Biochemist: What are the two sequences?

The target, an AAA-ATPase-like domain-containing protein from Bacillota, possibly just one domain of it: MKTEYASYINTYPTIFLSFADAKESKRRIVKSIKEQLLNVYDEYACVLEKLSMFEKPKFDLILRGLSDLEDENLEPVDHAISFLMKKCHQYYKKRVMLFIDE

The starting nanobody: QVQLAESGGGLVQAGGSLRLSCAASGRLSDFKIMGWFRQAPGKERDFVAGILIKINSTYYADSVKGRFTITRDNYKNTLYLQMDSLKPEDTAVYYCKGIRRDPGGRGFSVVWGQGTLVTVSS

Structure prediction before any mutation:
Amino acid sequence: MKTEYASYINTYPTIFLSFADAKESKRRIVKSIKEQLLNVYDEYACVLEKLSMFEKPKFDLILRGLSDLEDENLEPVDHAISFLMKKCHQYYKKRVMLFIDE
Amino acid sequence: QVQLAESGGGLVQAGGSLRLSCAASGRLSDFKIMGWFRQAPGKERDFVAGILIKINSTYYADSVKGRFTITRDNYKNTLYLQMDSLKPEDTAVYYCKGIRRDPGGRGFSVVWGQGTLVTVSS
Repeated sequence: MKTEYASYINTYPTIFLSFADAKESKRRIVKSIKEQLLNVYDEYACVLEKLSMFEKPKFDLILRGLSDLEDENLEPVDHAISFLMKKCHQYYKKRVMLFIDE
Repeated sequence: QVQLAESGGGLVQAGGSLRLSCAASGRLSDFKIMGWFRQAPGKERDFVAGILIKINSTYYADSVKGRFTITRDNYKNTLYLQMDSLKPEDTAVYYCKGIRRDPGGRGFSVVWGQGTLVTVSS
């Protein structure tokens, strides 16, 4: 029973993001989310290893945008989330769960 | 706590090559992302190249794509930038940067090296 429960939890791709620092400046909050997304990309490395020639340029732009930690622009954040959700869905053939902790 | 130290800069003629090194005082696998930046006199620091460490995925500024290559040696905990077909406009101080999670889980740290000067003469 406990083994079945643990296996069930491990079968769904999940993205965790936290706004626990909501009292911080916008720049600090955006920086924190970018850092969390770099960590999430690291956790889901297996789904990111094989990219088509059409996917690679977008992936590169996302990484460059996430690594510019002082830029408050949220466009790289939005693109990073949607790109990973798409790749996870293609890889696992399952719904991707997005969890936001406030 | 972790330090980055660049080396390998110098004077080279246009069309030549150099390899920069960035030695980390800790394991490269502790970094999420690493990269190279450069700053020419009177200009802002510009992105050159980056790598997502876990999957070895590299990405480059358009101005260096096809000429510069990031590689690494996990035994030496060193990141490299191979610079080929160098141009006078590549003249700059080159900095290594890393983003890693702090020991003890307190957040992420940005680590910069001290810089190494590359001069490309015409």

Structural biologist: The site is mostly helical. It includes the target's hydrophobic L38, L48, F59 and L63, acidic E35 and D42, and polar N39, R64 and S67, with L69 in a loop. Numbering runs sequentially along each chain, without an antibody scheme. All the structures and binding effects here are computed, and none is measured.

Biochemist: Each step is compared with the working design, the best so far. In the nanobody's CDR3, I99 rests against the target's L38 and L69. What does I99→L do?

Structural biologist: The predicted effect is strongly negative, so I99 stays. No reliable binding pose emerges. The residues are isomers, which suggests that shape matters here beyond hydrophobicity.

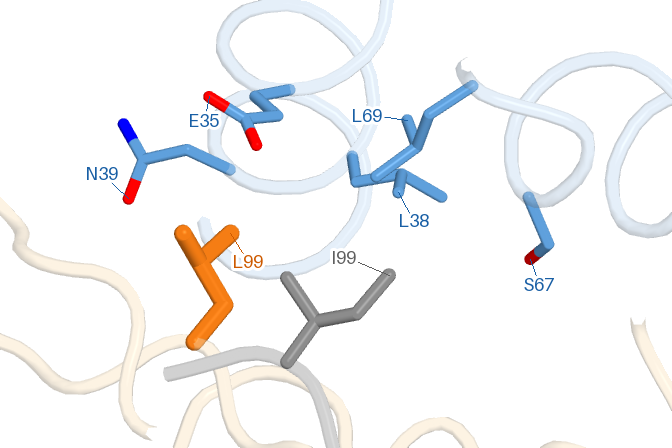
I99→L near target E35, L38 and L69, with the old side chain gray, the new one orange and target residues blue. Here and below, any dashes link polar atoms that lie close in one sampled model; the text goes by what most predictions agree on, which may be fewer bonds.

Biochemist: In CDR2, the backbone of T58 hydrogen-bonds to target K56. What about T58→P?

Structural biologist: Predicted affinity increases, and P58 joins the working design. The same backbone bond forms, so contacts don't explain the gain. Proline may stiffen the loop in a useful conformation.

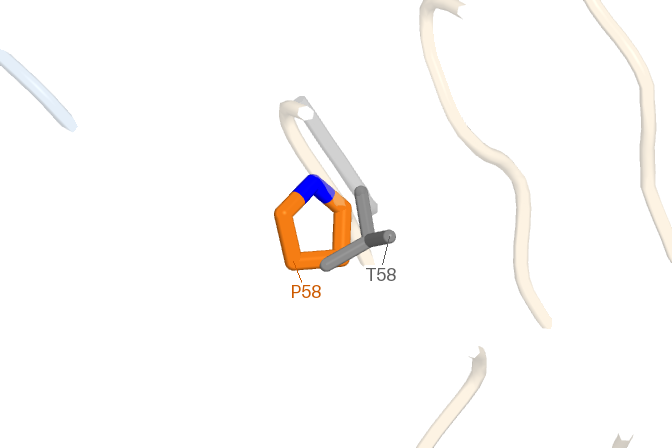
T58→P, with no target residue drawn.

Biochemist: I99 now lies against target S67 and L69. How does I99→H fare?

Structural biologist: It comes out ahead in the prediction and is kept. The pose shifts, placing H99 against target E35 and L38. The nanobody's framework F37 reaches target L69 and its E44 forms a salt bridge with target R27, while its K32 gains target N39 but loses a salt bridge to D42. A polar ring plausibly suits this partly acidic, partly hydrophobic spot, though the whole rearrangement may contribute.

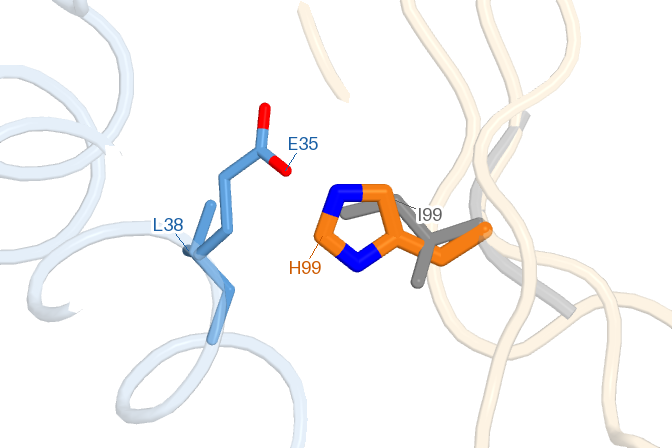
I99→H beside target E35 and L38, with the old binder laid onto the new pose.

Biochemist: K32, in CDR1, hydrogen-bonds to target N39 and lies against both it and D42. And K32→F?

Structural biologist: Predicted affinity decreases sharply, so lysine stays. The ring touches target L38, N39 and D42 but cannot make that hydrogen bond, and the nanobody's salt bridges to R27 and E35 disappear. A nonpolar group probably suits this polar patch poorly.

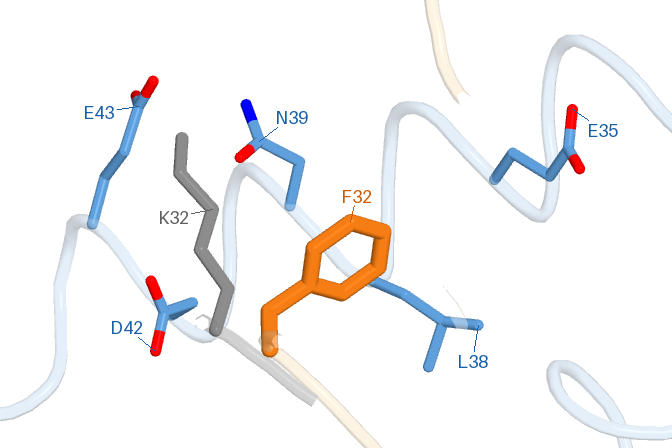
K32→F among target L38, N39 and D42.

Biochemist: K97 in CDR3 currently forms a salt bridge with target E35. What happens with K97→Q?

Structural biologist: It is inferior by the score and is dropped. Glutamine only grazes target L69, and the nanobody's F37 loses that residue. The salt bridge goes too, but this comparison alone cannot establish the cause.

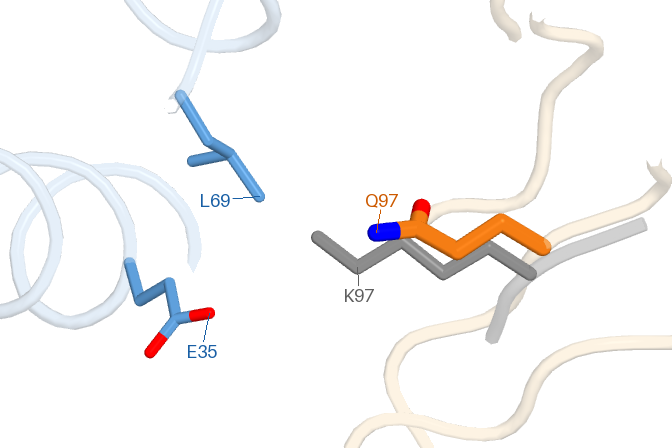
K97→Q with target E35 and L69.

Biochemist: Back at K32, with its contacts to target N39 and D42, what about K32→L?

Structural biologist: That is predicted to weaken binding, and we keep lysine. Leucine meets target L38 and D42 but not N39, and the framework's bridge to R27 is lost. Both nonpolar replacements suggest that lysine's charged, hydrogen-bonding tip is useful.

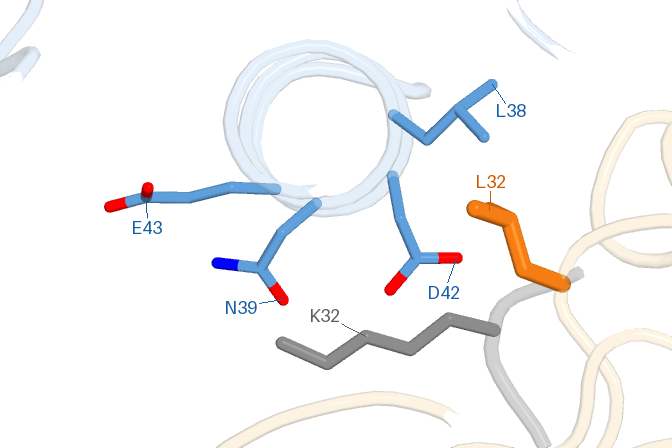
K32→L near target L38, N39 and D42.

Biochemist: The nanobody's Y59, in CDR2, lies across target D60, L63 and R64 and hydrogen-bonds to S67. What does Y59→I give?

Structural biologist: It falls far behind in the prediction and is discarded. The complex has no dependable pose. A short, branched side chain probably cannot cover that stretch of helix, and it has no hydroxyl for S67.

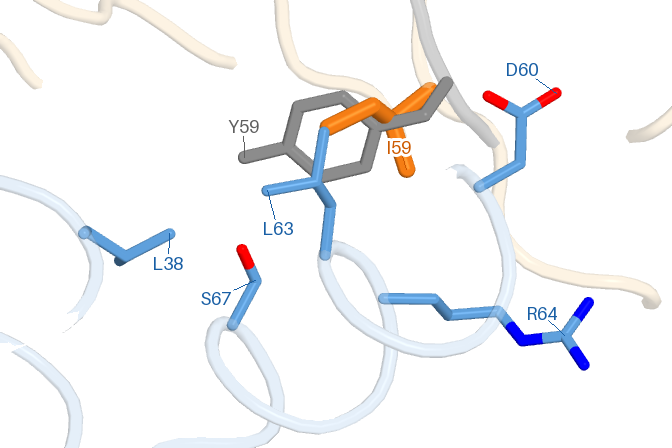
Y59→I with target D60, L63, R64 and S67.

Biochemist: F108 in CDR3 sits against target E35, Q36 and N39. How about F108→N?

Structural biologist: The predicted effect is negative, so F108 remains. Asparagine just brushes E35, and the nanobody's salt bridges to R27 and, through K54, to D42 are lost. Even this polar surface seems to favor a broad ring.

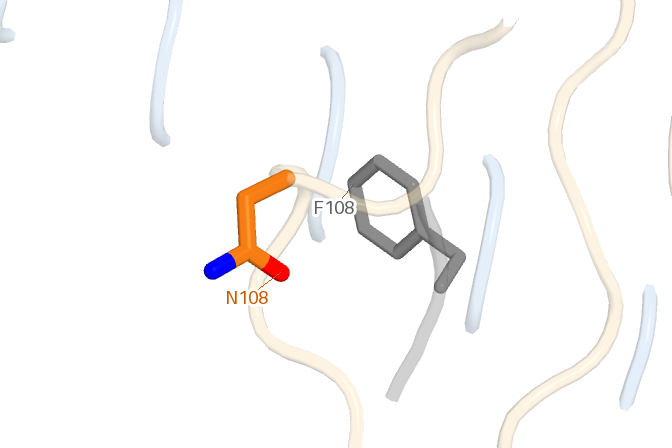
F108→N, with the old binder laid onto the new pose and no target residue drawn.

Biochemist: I33 in CDR1 contacts target L38. What comes of I33→T?

Structural biologist: It is predicted to weaken binding greatly and isn't kept. No convincing pose is found. Threonine is branched like isoleucine but smaller and polar, likely a poor partner for leucine.

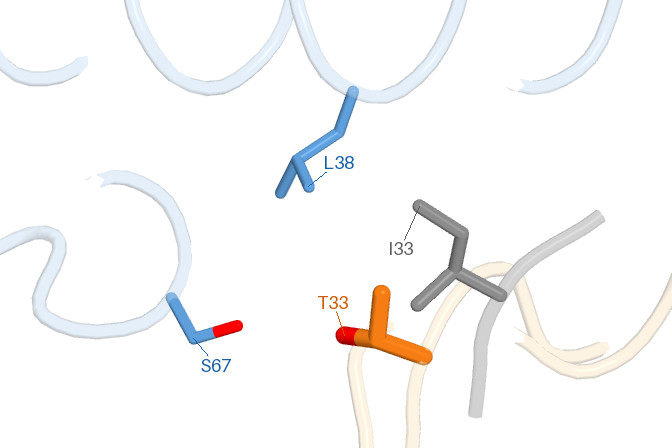
I33→T with target L38 and S67.

Biochemist: I55 in CDR2 nestles against target A45, L48 and E49. And I55→L?

Structural biologist: By the score it is far inferior, so isoleucine stays. Leucine touches the same residues, but the nanobody's K54 loses its salt bridge and backbone hydrogen bond to target D42, and its K32 no longer bonds to N39. The altered branching may displace these polar contacts.

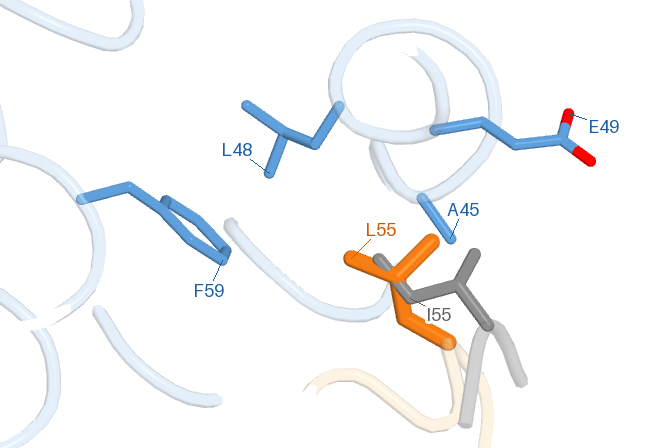
I55→L beside target A45, L48 and E49.

Biochemist: Take Y59 again, spanning target D60, L63 and R64 and bonded to S67. What does Y59→R do?

Structural biologist: Predicted affinity decreases steeply, and tyrosine is retained. There is no trustworthy pose to inspect. Arginine might pair with D60, but it would also bring positive charge near R64 and remove the ring from L63.

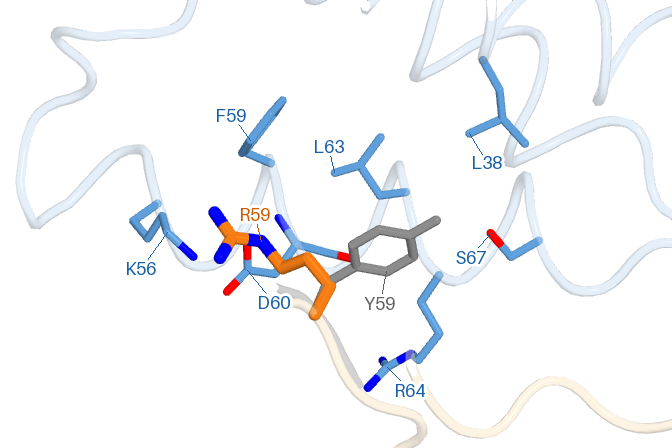
Y59→R near target D60, L63 and R64.

Biochemist: With F108 against target E35, Q36 and N39, what about F108→Y?

Structural biologist: The prediction is essentially unchanged, so the working design keeps F108. Tyrosine holds the same contacts and adds a hydrogen bond to the backbone of Q36. The ring appears to do the work, and the new bond may only repay the cost of taking the hydroxyl out of water.

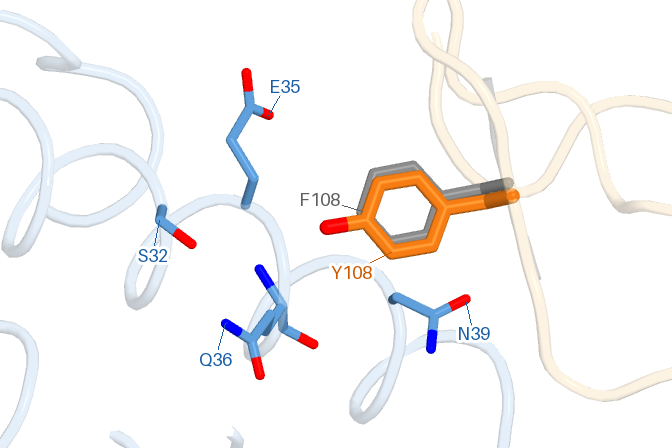
F108→Y alongside target E35, Q36 and N39.

Biochemist: L52 in CDR2 touches the target's F59 and L63. How does L52→K fare?

Structural biologist: The predicted effect is severely negative, and we leave it out. The nanobody finds no credible pose. Burying a charge against these hydrophobic residues is probably costly.

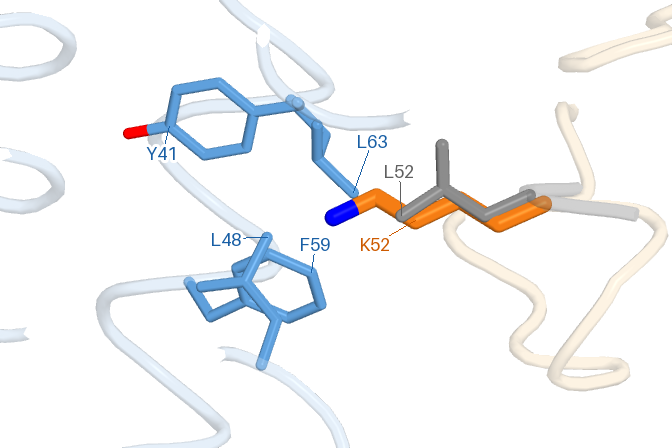
L52→K with target Y41, L48, F59 and L63.

Biochemist: Returning to I33 and its contact with target L38, what happens with I33→L?

Structural biologist: It comes out behind in the prediction, so I33 stays. Leucine still meets L38, but the nanobody's K54 loses its salt bridge and hydrogen bond to target D42. Isoleucine's shape may help seat the surrounding loops.

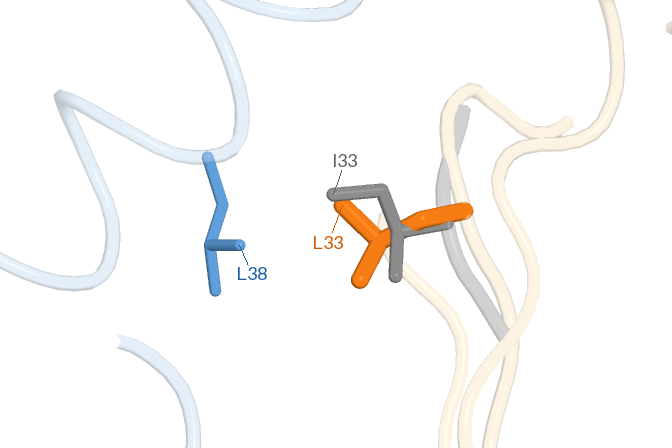
I33→L next to target L38.

Biochemist: And L52→M, where leucine contacts target F59 and L63?

Structural biologist: This is predicted to strengthen binding, and M52 enters the working design. It keeps both partners, and the nanobody's I55 now reaches target F59 too. Its K54 trades a hydrogen bond to the backbone of target D42 for closer packing on that residue. Flexible, nonpolar methionine may let the loop settle more snugly.

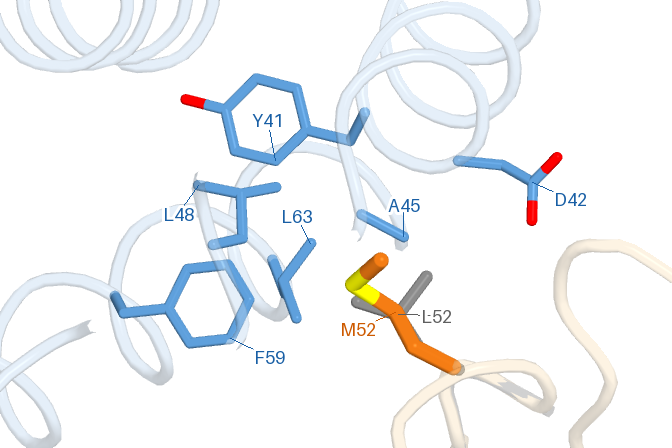
L52→M among target Y41, L48, F59 and L63.

Biochemist: M52 now occupies that spot on target F59 and L63. What does M52→T do?

Structural biologist: Predicted affinity decreases drastically, so methionine stays. No pose can be assigned with confidence. Threonine is probably too short and polar for this patch.

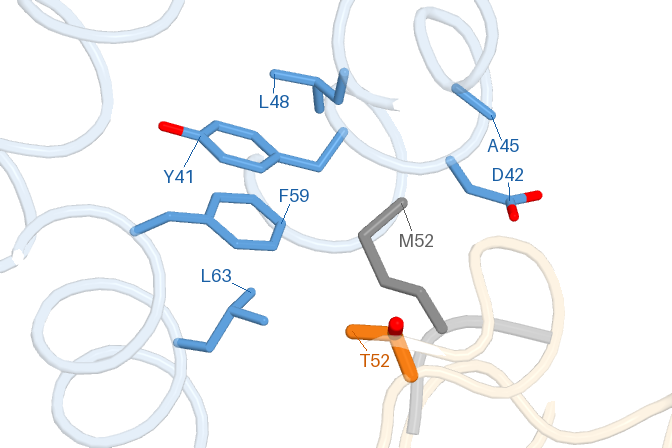
M52→T with target Y41, L48, F59 and L63.

Biochemist: F108 still covers target E35, Q36 and N39. What about F108→G?

Structural biologist: It is inferior by the score and is set aside. Glycine makes no lasting contact, while the nanobody's F37 loses target L69 and its M52 loses target F59. The ring may help steady the wider interface.

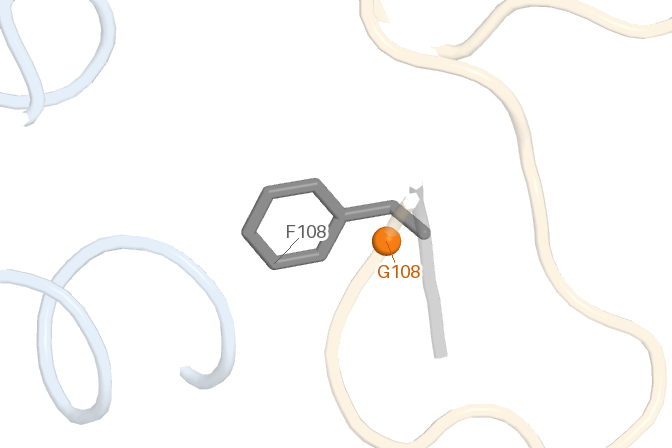
F108→G, with the old binder laid onto the new pose and no target residue drawn.

Biochemist: K97 still pairs with target E35. How does K97→L turn out?

Structural biologist: The predicted effect is about neutral, and K97 stays. Leucine has no consistent target contact, and the framework's bridge to R27 goes, but the nanobody's F37 moves from target L69 to D68 and its M52 gains target Y41. The E35 salt bridge therefore seems dispensable. The contacts don't clearly explain why glutamine fares worse.

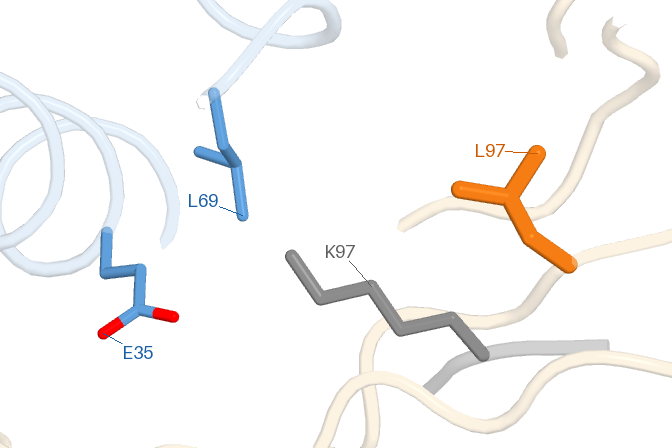
K97→L with target E35 and L69.

Biochemist: Y59 still lies on target D60, L63 and R64 and bonds to S67. And Y59→M?

Structural biologist: The predicted effect is negative, so tyrosine remains. Methionine keeps the packing partners but lacks the S67 bond. The pose shifts, and the framework loses target L69 and R27. A flexible nonpolar chain seems only a partial substitute for the ring and hydroxyl.

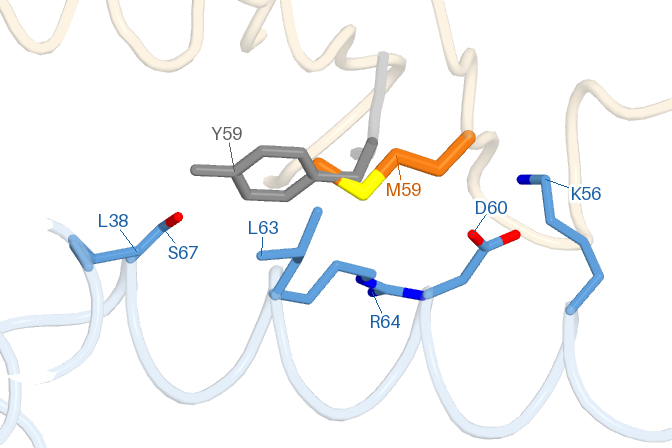
Y59→M beside target D60, L63, R64 and S67.

Biochemist: Which design is best overall?

Structural biologist: The one with T58→P + I99→H + L52→M. It comes out far ahead of the start in the prediction, with a confidently modelled interface.

Its sequence is: QVQLAESGGGLVQAGGSLRLSCAASGRLSDFKIMGWFRQAPGKERDFVAGIMIKINSPYYADSVKGRFTITRDNYKNTLYLQMDSLKPEDTAVYYCKGHRRDPGGRGFSVVWGQGTLVTVSS

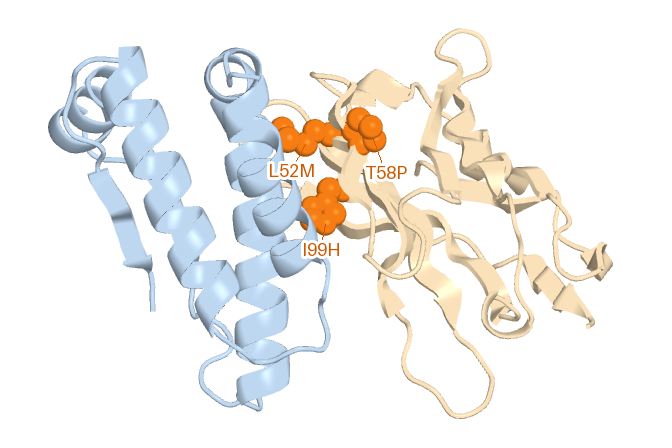
The whole final complex, with the target pale blue, the binder pale orange and side chains that differ from the start as orange spheres.

Biochemist: So what does this target want from a binder?

Structural biologist: The predictions favor a closely fitted hydrophobic core. That means flexible, nonpolar M52 on target F59 and L63, I55 on target A45, L48 and F59, and I33 on target L38. The nanobody's Y59 supplies a ring for the target helix and a hydroxyl for S67, with proline favored just before it.

Around that core, they favor polar partners for the acidic face: K32 at target N39 and D42, and H99, which in the final model touches target L38 and hydrogen-bonds to E35. The nanobody's K54 and R101 also form salt bridges to target D42, and its R106 to E43, though none of these is varied. Position 108 needs an aromatic ring, phenylalanine or tyrosine, while 97 accepts lysine or leucine better than glutamine.

They argue against charged or small polar residues at 52, threonine at 33, nonpolar replacements at 32, and removing the ring at 59 or 108. Even leucine for isoleucine, at 33, 55 or 99, lowers predicted affinity, so shape appears to matter here as much as chemical class.